The target is an anti-sigma factor antagonist from Cyanobacteriota, and the binder is a nanobody.

Target sequence: MALANNCEEILLRPQGCLDLRGGRWLQQQLESIAPRRYKFWVVDLSSVEFIDSSGLVALVGGLNAATQAGARLILCGLRPSAQLIFDITQLDRVFTIFETYEALLASLSIPEEVSLL
Starting binder sequence: QVQLQESGGGLVQAGGSLRLSCAASGSFFYINQMGWYRQAPGKQRELVAAIFSNGRTEYANSVKGRFTISRDNAANTVYLQMNSLKPEDTAVYYCNVLARLRRNWLHVYWGQGTQVTVSS

Backbone model:
Amino acid sequence: MALANNCEEILLRPQGCLDLRGGRWLQQQLESIAPRRYKFWVVDLSSVEFIDSSGLVALVGGLNAATQAGARLILCGLRPSAQLIFDITQLDRVFTIFETYEALLASLSIPEEVSLL
Amino acid sequence: QVQLQESGGGLVQAGGSLRLSCAASGSFFYINQMGWYRQAPGKQRELVAAIFSNGRTEYANSVKGRFTISRDNAANTVYLQMNSLKPEDTAVYYCNVLARLRRNWLHVYWGQGTQVTVSS
Repeated sequence: MALANNCEEILLRPQGCLDLRGGRWLQQQLESIAPRRYKFWVVDLSSVEFIDSSGLVALVGGLNAATQAGARLILCGLRPSAQLIFDITQLDRVFTIFETYEALLASLSIPEEVSLL
Repeated sequence: QVQLQESGGGLVQAGGSLRLSCAASGSFFYINQMGWYRQAPGKQRELVAAIFSNGRTEYANSVKGRFTISRDNAANTVYLQMNSLKPEDTAVYYCNVLARLRRNWLHVYWGQGTQVTVSS
């Protein structure tokens, strides 16, 4: 099938803490999907209550892995406490971040199947 | 490219002190954060301490009050002052650096590790 590379997106929803352990989980998930050639790797942070320096290392590693796989890593749902650490480290200049997953879908012009329901 | 040079490990008796250092060199815009991780035999690597470019720090609960992380931004060097060392602090200590290579390009670097051994 010649069009396998036009899959649009894959969504990952980490929960709890994006720390050393949560970061390892995220890295493993991204490694497993890299061969599938999704155009967008979406990490929804709305269920992440806490991010530390190890979590930032994992997010940057994920960004680099997405680039190597020909994908774009996109974040959404960043809570206010996590926004502070992004501001301090200027990571908001490096990542594409949407307020919600729904806002991301609207910006990518991808119609939801639910809209037909 | 960023190169990390670690030093300061070794053997020390319990209650003693060591100071680790890690100098970052190479081509980069600036360093967003620096830190120390450790891994004891048979265990997973864990965060010890981290310091951001604005001076904010993070510490593992097991080292608070005993260890102090600091950085010299002019030398691009991070230090870990380890006081009141305990046998459970025995591990390989790894320097970690999050460096901005370009305006929009970040990369993660790891040191080769330095052994710290605390004898009882």

Everything said here about structure and binding is computed, not measured at the bench. Each mutant is compared with the parent, meaning the best design so far, which at this point is the starting binder.

The first mutant carries glutamate in place of Leu98, in the binder's CDR3. It ranks far worse than the parent, which therefore stays as it is. In the parent, Leu98 rests against the target's Val60, a purely greasy contact. The model finds no reliable placement for the mutant, so there are no new contacts to read. A likely reason is charge: glutamate brings a negative charge to a spot where the target offers only hydrocarbon.

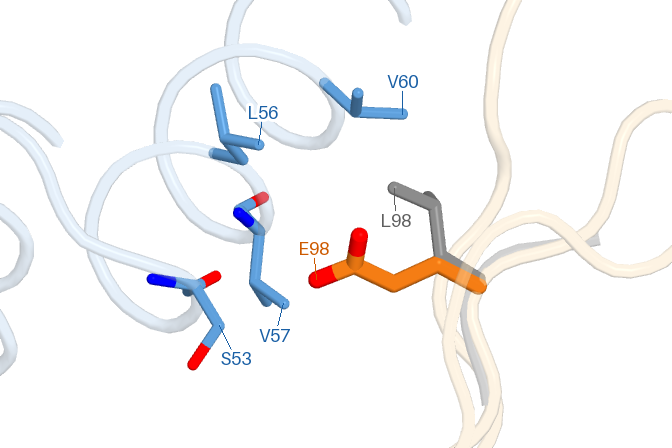
Glutamate in place of Leu98, modelled onto the parent's pose, with the old side chain gray, the new one orange, and the target's Ser53, Leu56, Val57 and Val60 blue. Here and below, any dashes link polar atoms that lie close in one sampled model; the description keeps to bonds found in a majority of the models.

The next substitution is tyrosine in place of Phe52, in CDR2. This mutant also ranks far worse, and the parent is unchanged. Phe52 lies against Ser53, Ile85 and Thr89 of the target, a surface that is part greasy and part polar. Tyrosine keeps the aromatic ring and adds only a hydroxyl, yet the model can't place the mutant with any confidence. The contacts don't explain so large a drop from so small a change, and the cause is best left open.

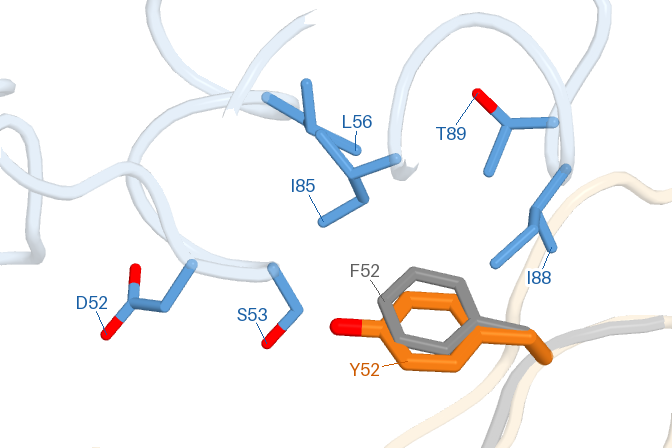
Tyrosine in place of Phe52, modelled onto the parent's pose, near the target's Asp52, Ser53, Leu56, Ile85, Ile88 and Thr89.

Two CDR3 substitutions come together in the next mutant: glutamate in place of Leu98 and phenylalanine in place of Leu106. The pair ranks far worse, so neither is kept. Leu106 is a busy residue in the parent. Its side chain sits against the target's Val60, Leu91 and Val94, while its backbone hydrogen-bonds to Asn64. Phenylalanine is also greasy, though bulkier. Because Glu98 alone already ranks far worse, and this mutant has no dependable pose either, the result says little about Phe106 itself.

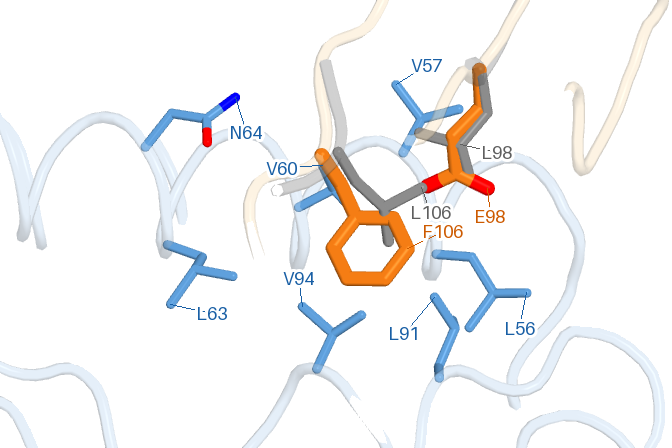
Glutamate in place of Leu98 and phenylalanine in place of Leu106, modelled onto the parent's pose, near the target's Leu56, Val57, Val60, Leu63, Asn64, Leu91 and Val94.

The following mutant has histidine in place of Leu98 and histidine in place of Asn104, both in CDR3. Its rank is far worse than the parent's, and the parent carries on unaltered. Asn104 makes only light contact with the target's Arg93 and Val94, whereas Leu98 has its greasy contact with Val60. No trustworthy pose emerges for the mutant. Histidine is more polar than leucine, which probably suits Val60 poorly, but the two substitutions are not separated here.

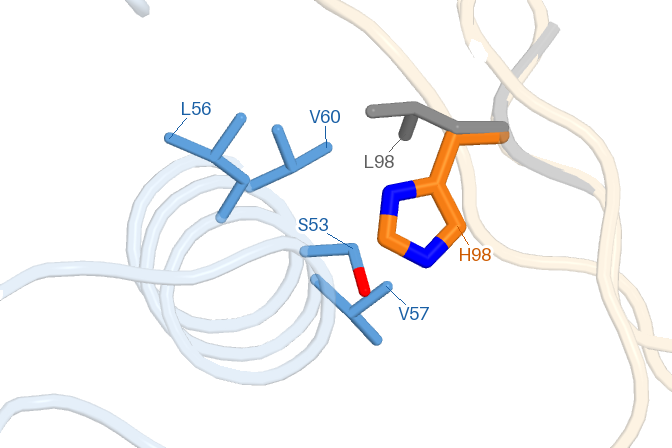
Histidine in place of Leu98, modelled onto the parent's pose, near the target's Ser53, Leu56, Val57 and Val60.

Next come aspartate in place of Asn32, in CDR1, and glycine in place of Leu98. Together they rank far worse, and both are dropped. The parent's Asn32 uses its side chain to hydrogen-bond to the backbone of the target's Thr89. Aspartate is similar in size but negatively charged, and glycine has no side chain to set against Val60. Either change could do harm, and with the mutant's placement uncertain, the blame can't be divided.

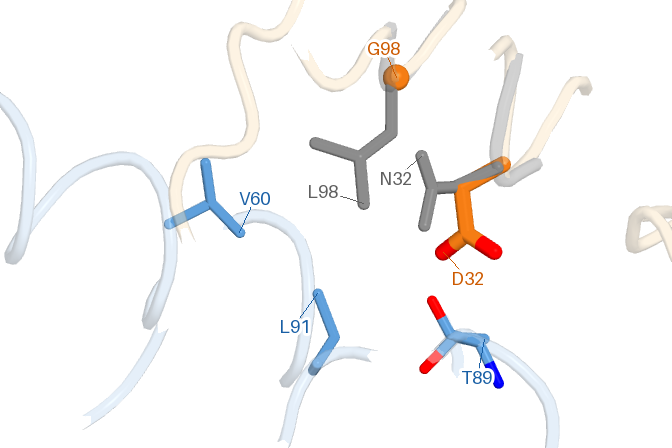
Aspartate in place of Asn32 and glycine in place of Leu98, modelled onto the parent's pose, near the target's Val60, Thr89 and Leu91.

Three CDR2 substitutions make up the next mutant: leucine in place of Phe52, isoleucine in place of Arg56 and aspartate in place of Glu58. It ranks far worse, leaving the parent where it was. Besides Phe52, the notable residue is Glu58. It hydrogen-bonds to both the side chain and the backbone of the target's Ser53 and lies against Ser53 and Asp52, even though Asp52 carries the same negative charge. Arg56 only grazes Ile88. Leucine gives up the aromatic ring and aspartate is shorter than glutamate, so contact may be lost at both places, but the model offers no firm pose to confirm it.

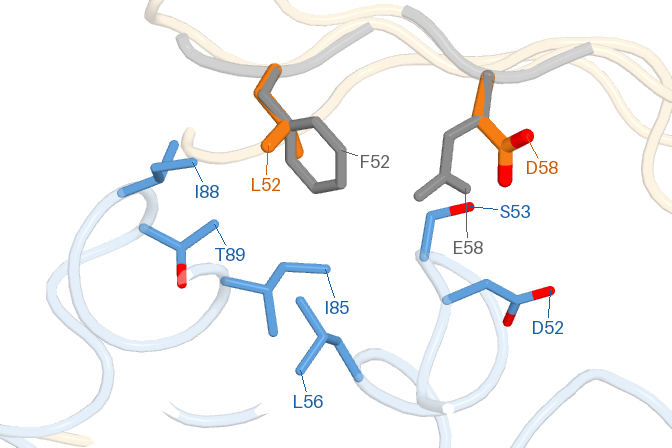
Leucine in place of Phe52 and aspartate in place of Glu58, modelled onto the parent's pose, near the target's Asp52, Ser53, Leu56, Ile85, Ile88 and Thr89.

Alanine in place of Asn96 and lysine in place of Leu98, both in CDR3, form the next mutant. The result is a far worse rank and no change of parent. Asn96 has only a slight contact with the target's Val57, so it has little to lose. Lysine, in contrast, puts a positive charge where Leu98 met Val60. That is the more plausible source of trouble, although the pair is tested only as a pair and its pose is unreliable.

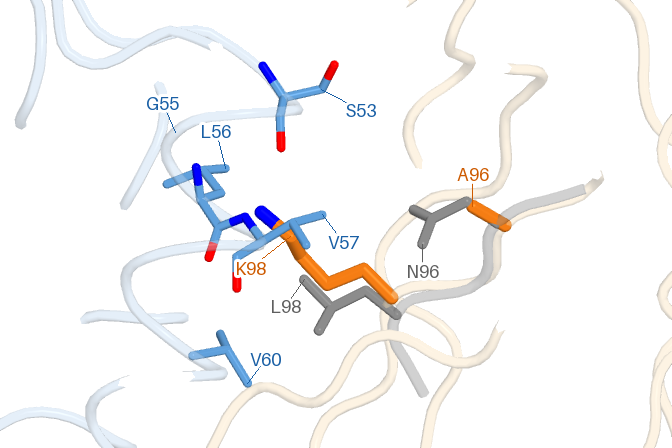
Alanine in place of Asn96 and lysine in place of Leu98, modelled onto the parent's pose, near the target's Ser53, Gly55, Leu56, Val57 and Val60.

In CDR1, arginine in place of Tyr30 gives a mutant that ranks far worse than the parent, and Tyr30 stays. In the parent, the Tyr30 side chain hydrogen-bonds to the target's Gln90. Arginine is polar and could in principle form hydrogen bonds too, but it is positively charged and not aromatic. The model doesn't settle on a pose, so nothing shows whether the Gln90 bond survives, and the size of the drop remains unexplained.

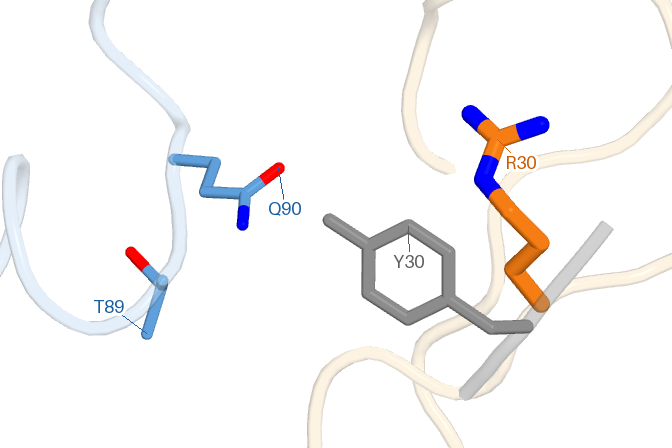
Arginine in place of Tyr30, modelled onto the parent's pose, near the target's Thr89 and Gln90.

The next mutant has proline in place of His107, near the end of CDR3. It ranks far worse, and the parent keeps its histidine. His107 hydrogen-bonds through its side chain to the target's Asn64. Proline's side chain has no polar group, so it can't make that bond. Whether this alone accounts for such a large fall is unclear, since the mutant's placement can't be trusted.

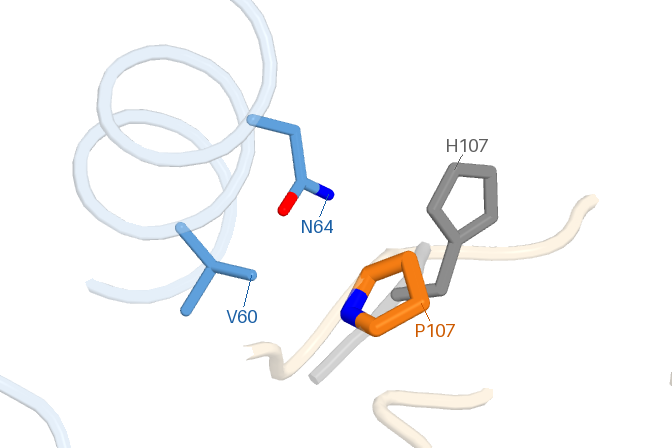
Proline in place of His107, modelled onto the parent's pose, near the target's Val60 and Asn64.

Serine in place of Glu58, tyrosine in place of Arg100 and serine in place of His107 are combined next, one in CDR2 and two in CDR3. This mutant ranks far worse, and none of the three is retained. All of the replaced residues hydrogen-bond to the target in the parent: Glu58 to Ser53, Arg100 to the backbone of Gln90, and His107 to Asn64. Serine is much smaller than either residue it replaces, so lost reach is a fair guess, but there is no dependable pose to test it and no way to tell the three apart.

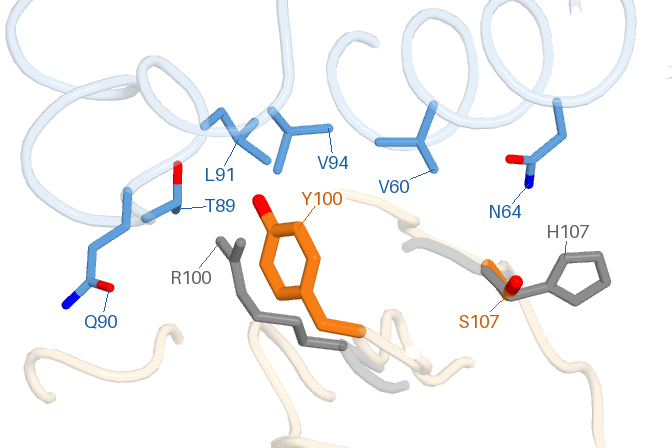
Tyrosine in place of Arg100 and serine in place of His107, modelled onto the parent's pose, near the target's Val60, Asn64, Thr89, Gln90, Leu91 and Val94.

The next mutant pairs leucine in place of Gln33, in CDR1, with tyrosine in place of Phe52. It ranks better than the parent and becomes the new parent, with both substitutions carried forward. Gln33 had hydrogen-bonded to the backbone of the target's Ser53. Leu33 gives up that bond but still rests against Ser53. Tyr52 now hydrogen-bonds to the same backbone and touches Leu56 and Ile88 as well as Ser53, Ile85 and Thr89. There are costs: His107 loses its bond to Asn64, and Arg100 comes close to the target's Arg93, which has the same charge. Tyr52 alone ranked far worse, so its value seems to depend on its partner. Perhaps its hydroxyl makes up for the polar contact that Gln33 no longer provides.

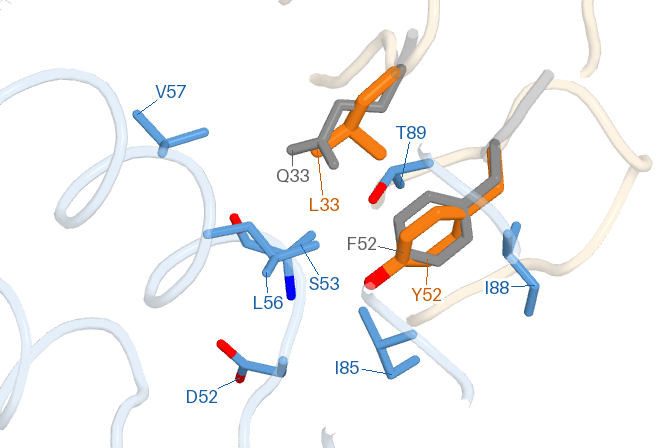
Leucine in place of Gln33 and tyrosine in place of Phe52, near the target's Asp52, Ser53, Leu56, Val57, Ile85, Ile88 and Thr89.

To this parent the next mutant adds isoleucine in place of Asn32. It ranks better, so Ile32 joins Leu33 and Tyr52 in the parent. The side-chain hydrogen bond from Asn32 to the backbone of Thr89 disappears, and Ile32 instead nestles against Thr89. Arg100 is also no longer close to the target's Arg93. Greasy contact appears to be worth more than the hydrogen bond here, though easing the clash of like charges may contribute.

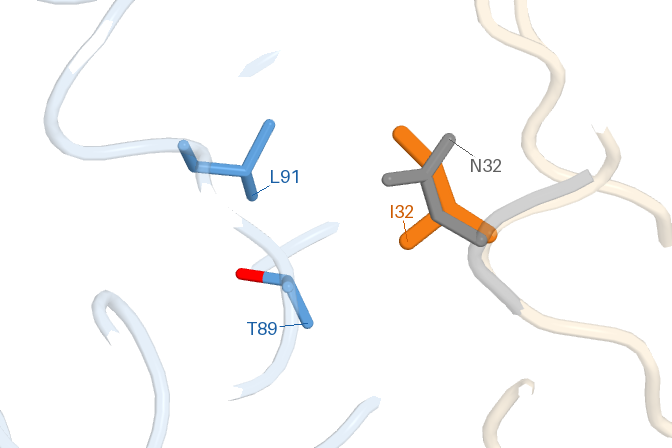
Isoleucine in place of Asn32, near the target's Thr89 and Leu91.

Arginine in place of Tyr30, glutamine in place of Arg100 and glutamine in place of His107 arrive together in the next mutant. The trio ranks better, and all three pass into the parent. In the previous parent these residues did little: Tyr30 lightly touched Thr89 and Gln90, Arg100 skimmed Gln90, Arg93 and Val94, and His107 had slight contact with Asn64. Arg30 now hydrogen-bonds to the backbone of Thr89. Gln100 keeps only a faint contact with Val94, and Gln107 has faint ones with Val60 and Asn64. The new bond is the clearest gain, but the trial doesn't isolate it. Arg30 alone ranked far worse in the starting binder, so its surroundings probably matter.

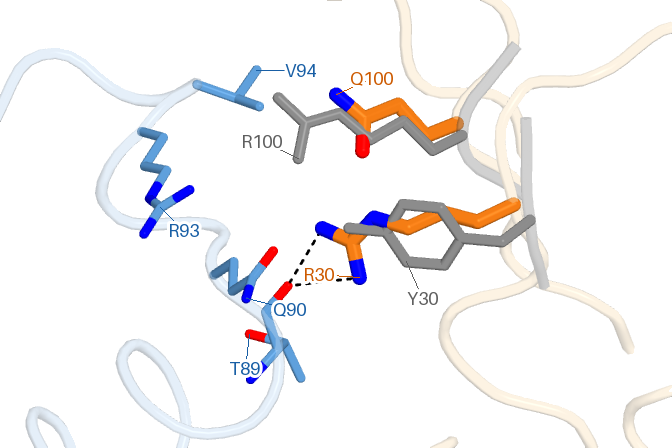
Arginine in place of Tyr30 and glutamine in place of Arg100, near the target's Thr89, Gln90, Arg93 and Val94.

Isoleucine in place of Glu58 and proline in place of Gln107 make the next mutant. It ranks far worse, and the parent holds. Glu58 still has its two hydrogen bonds to Ser53, and isoleucine, having no polar group in its side chain, can make neither. Proline at 107 also ranked far worse alone in the starting binder. Both substitutions are therefore suspects, and the model gives no secure pose to choose between them.

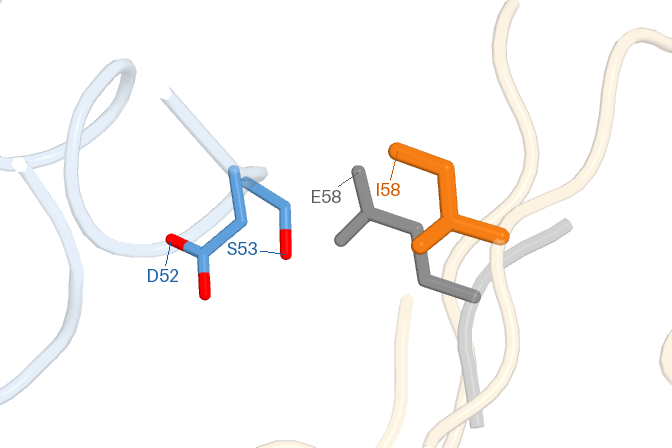
Isoleucine in place of Glu58, near the target's Asp52 and Ser53.

Next, aspartate in place of Arg56 is joined by asparagine in place of Glu58, both in CDR2. The mutant ranks far worse, so neither is adopted. This time the contacts can be read. Asn58 keeps both hydrogen bonds to Ser53 but loses the close contact with Asp52 and Ser53. Arg56, which lay against Ile85 in the parent, gives way to a shorter aspartate that hardly reaches Ile88. Lost contact at both positions may matter, in proportions this mutant can't reveal.

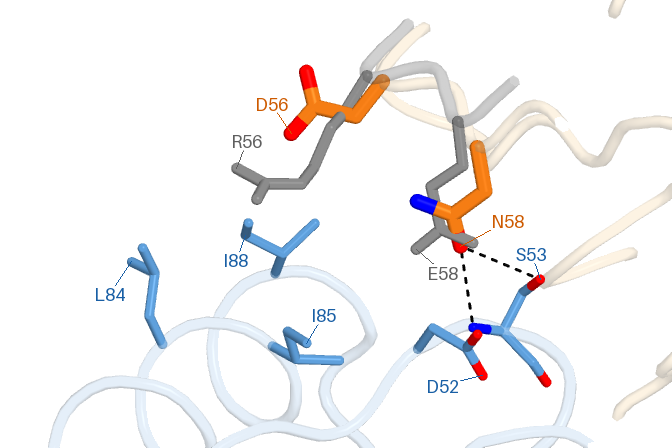
Aspartate in place of Arg56 and asparagine in place of Glu58, near the target's Asp52, Ser53, Leu84, Ile85 and Ile88.

The last mutant has asparagine in place of Glu58 on its own. It ranks far worse, and the parent stands. Both hydrogen bonds to Ser53 remain, the like charge near Asp52 is gone, and Arg56 even gains contact with Ile88. What disappears is Glu58's close contact with Asp52 and Ser53. That loss may count, but the contacts alone hardly account for so large a drop.

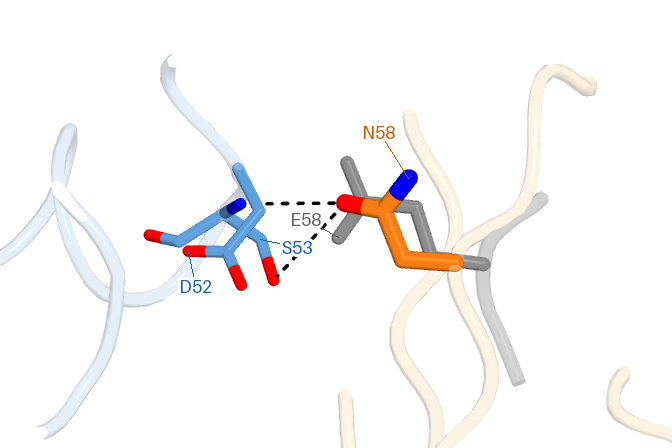
Asparagine in place of Glu58, near the target's Asp52 and Ser53.

The best design overall is thus the mutant that brought in Arg30, Gln100 and Gln107, on top of Ile32, Leu33 and Tyr52. It ranks far better than the starting binder, and its predicted interface is confident.

Final binder sequence: QVQLQESGGGLVQAGGSLRLSCAASGSFFRIILMGWYRQAPGKQRELVAAIYSNGRTEYANSVKGRFTISRDNAANTVYLQMNSLKPEDTAVYYCNVLAQLRRNWLQVYWGQGTQVTVSS

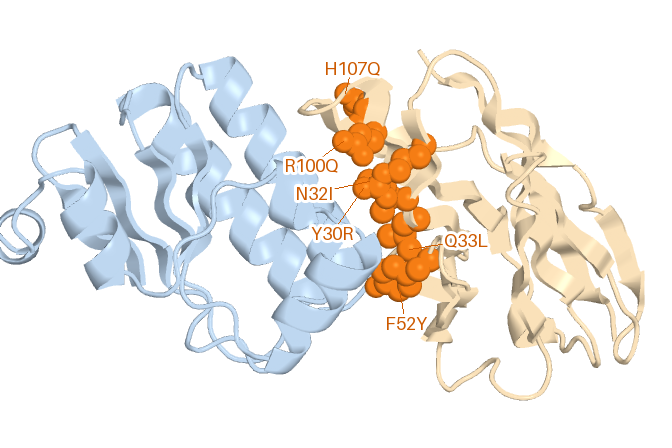
The whole final complex, with the target pale blue, the binder pale orange, and the side chains that differ from the start shown as orange spheres.

What does this target want from a binder? At the greasy patch formed by its Val57, Val60, Leu91 and Val94, the predictions favor greasy CDR3 side chains: Leu98, Leu106 and Val108. Every replacement tried at 98 ranks far worse, and glutamate does so alone, so charge is best avoided there. Leu106 was changed only alongside Glu98, and Val108 never, so their importance is inferred from their contacts.

Around Ser53, Ile85 and Thr89, the favored mix is greasy and polar. Tyr52 suits this surface when Leu33 accompanies it, but not in the starting binder. Ile32 is the clearest single gain, setting a greasy side chain against Thr89. Arg30 adds a hydrogen bond to the Thr89 backbone, but it was favored only in the later parent and in company.

Glu58 is worth keeping despite the nearby Asp52. Asparagine ranks far worse alone, and aspartate, serine and isoleucine do so in combinations. Keeping the hydrogen bonds to Ser53 is evidently not enough. At 107, glutamine is tolerated within a favored trio, while proline is best avoided. The framework residues Tyr37, Gln44 and Arg45 hydrogen-bond to the target's Ser54 and Arg24 in the final model, but they were never varied, so leaving them alone is simply the cautious choice.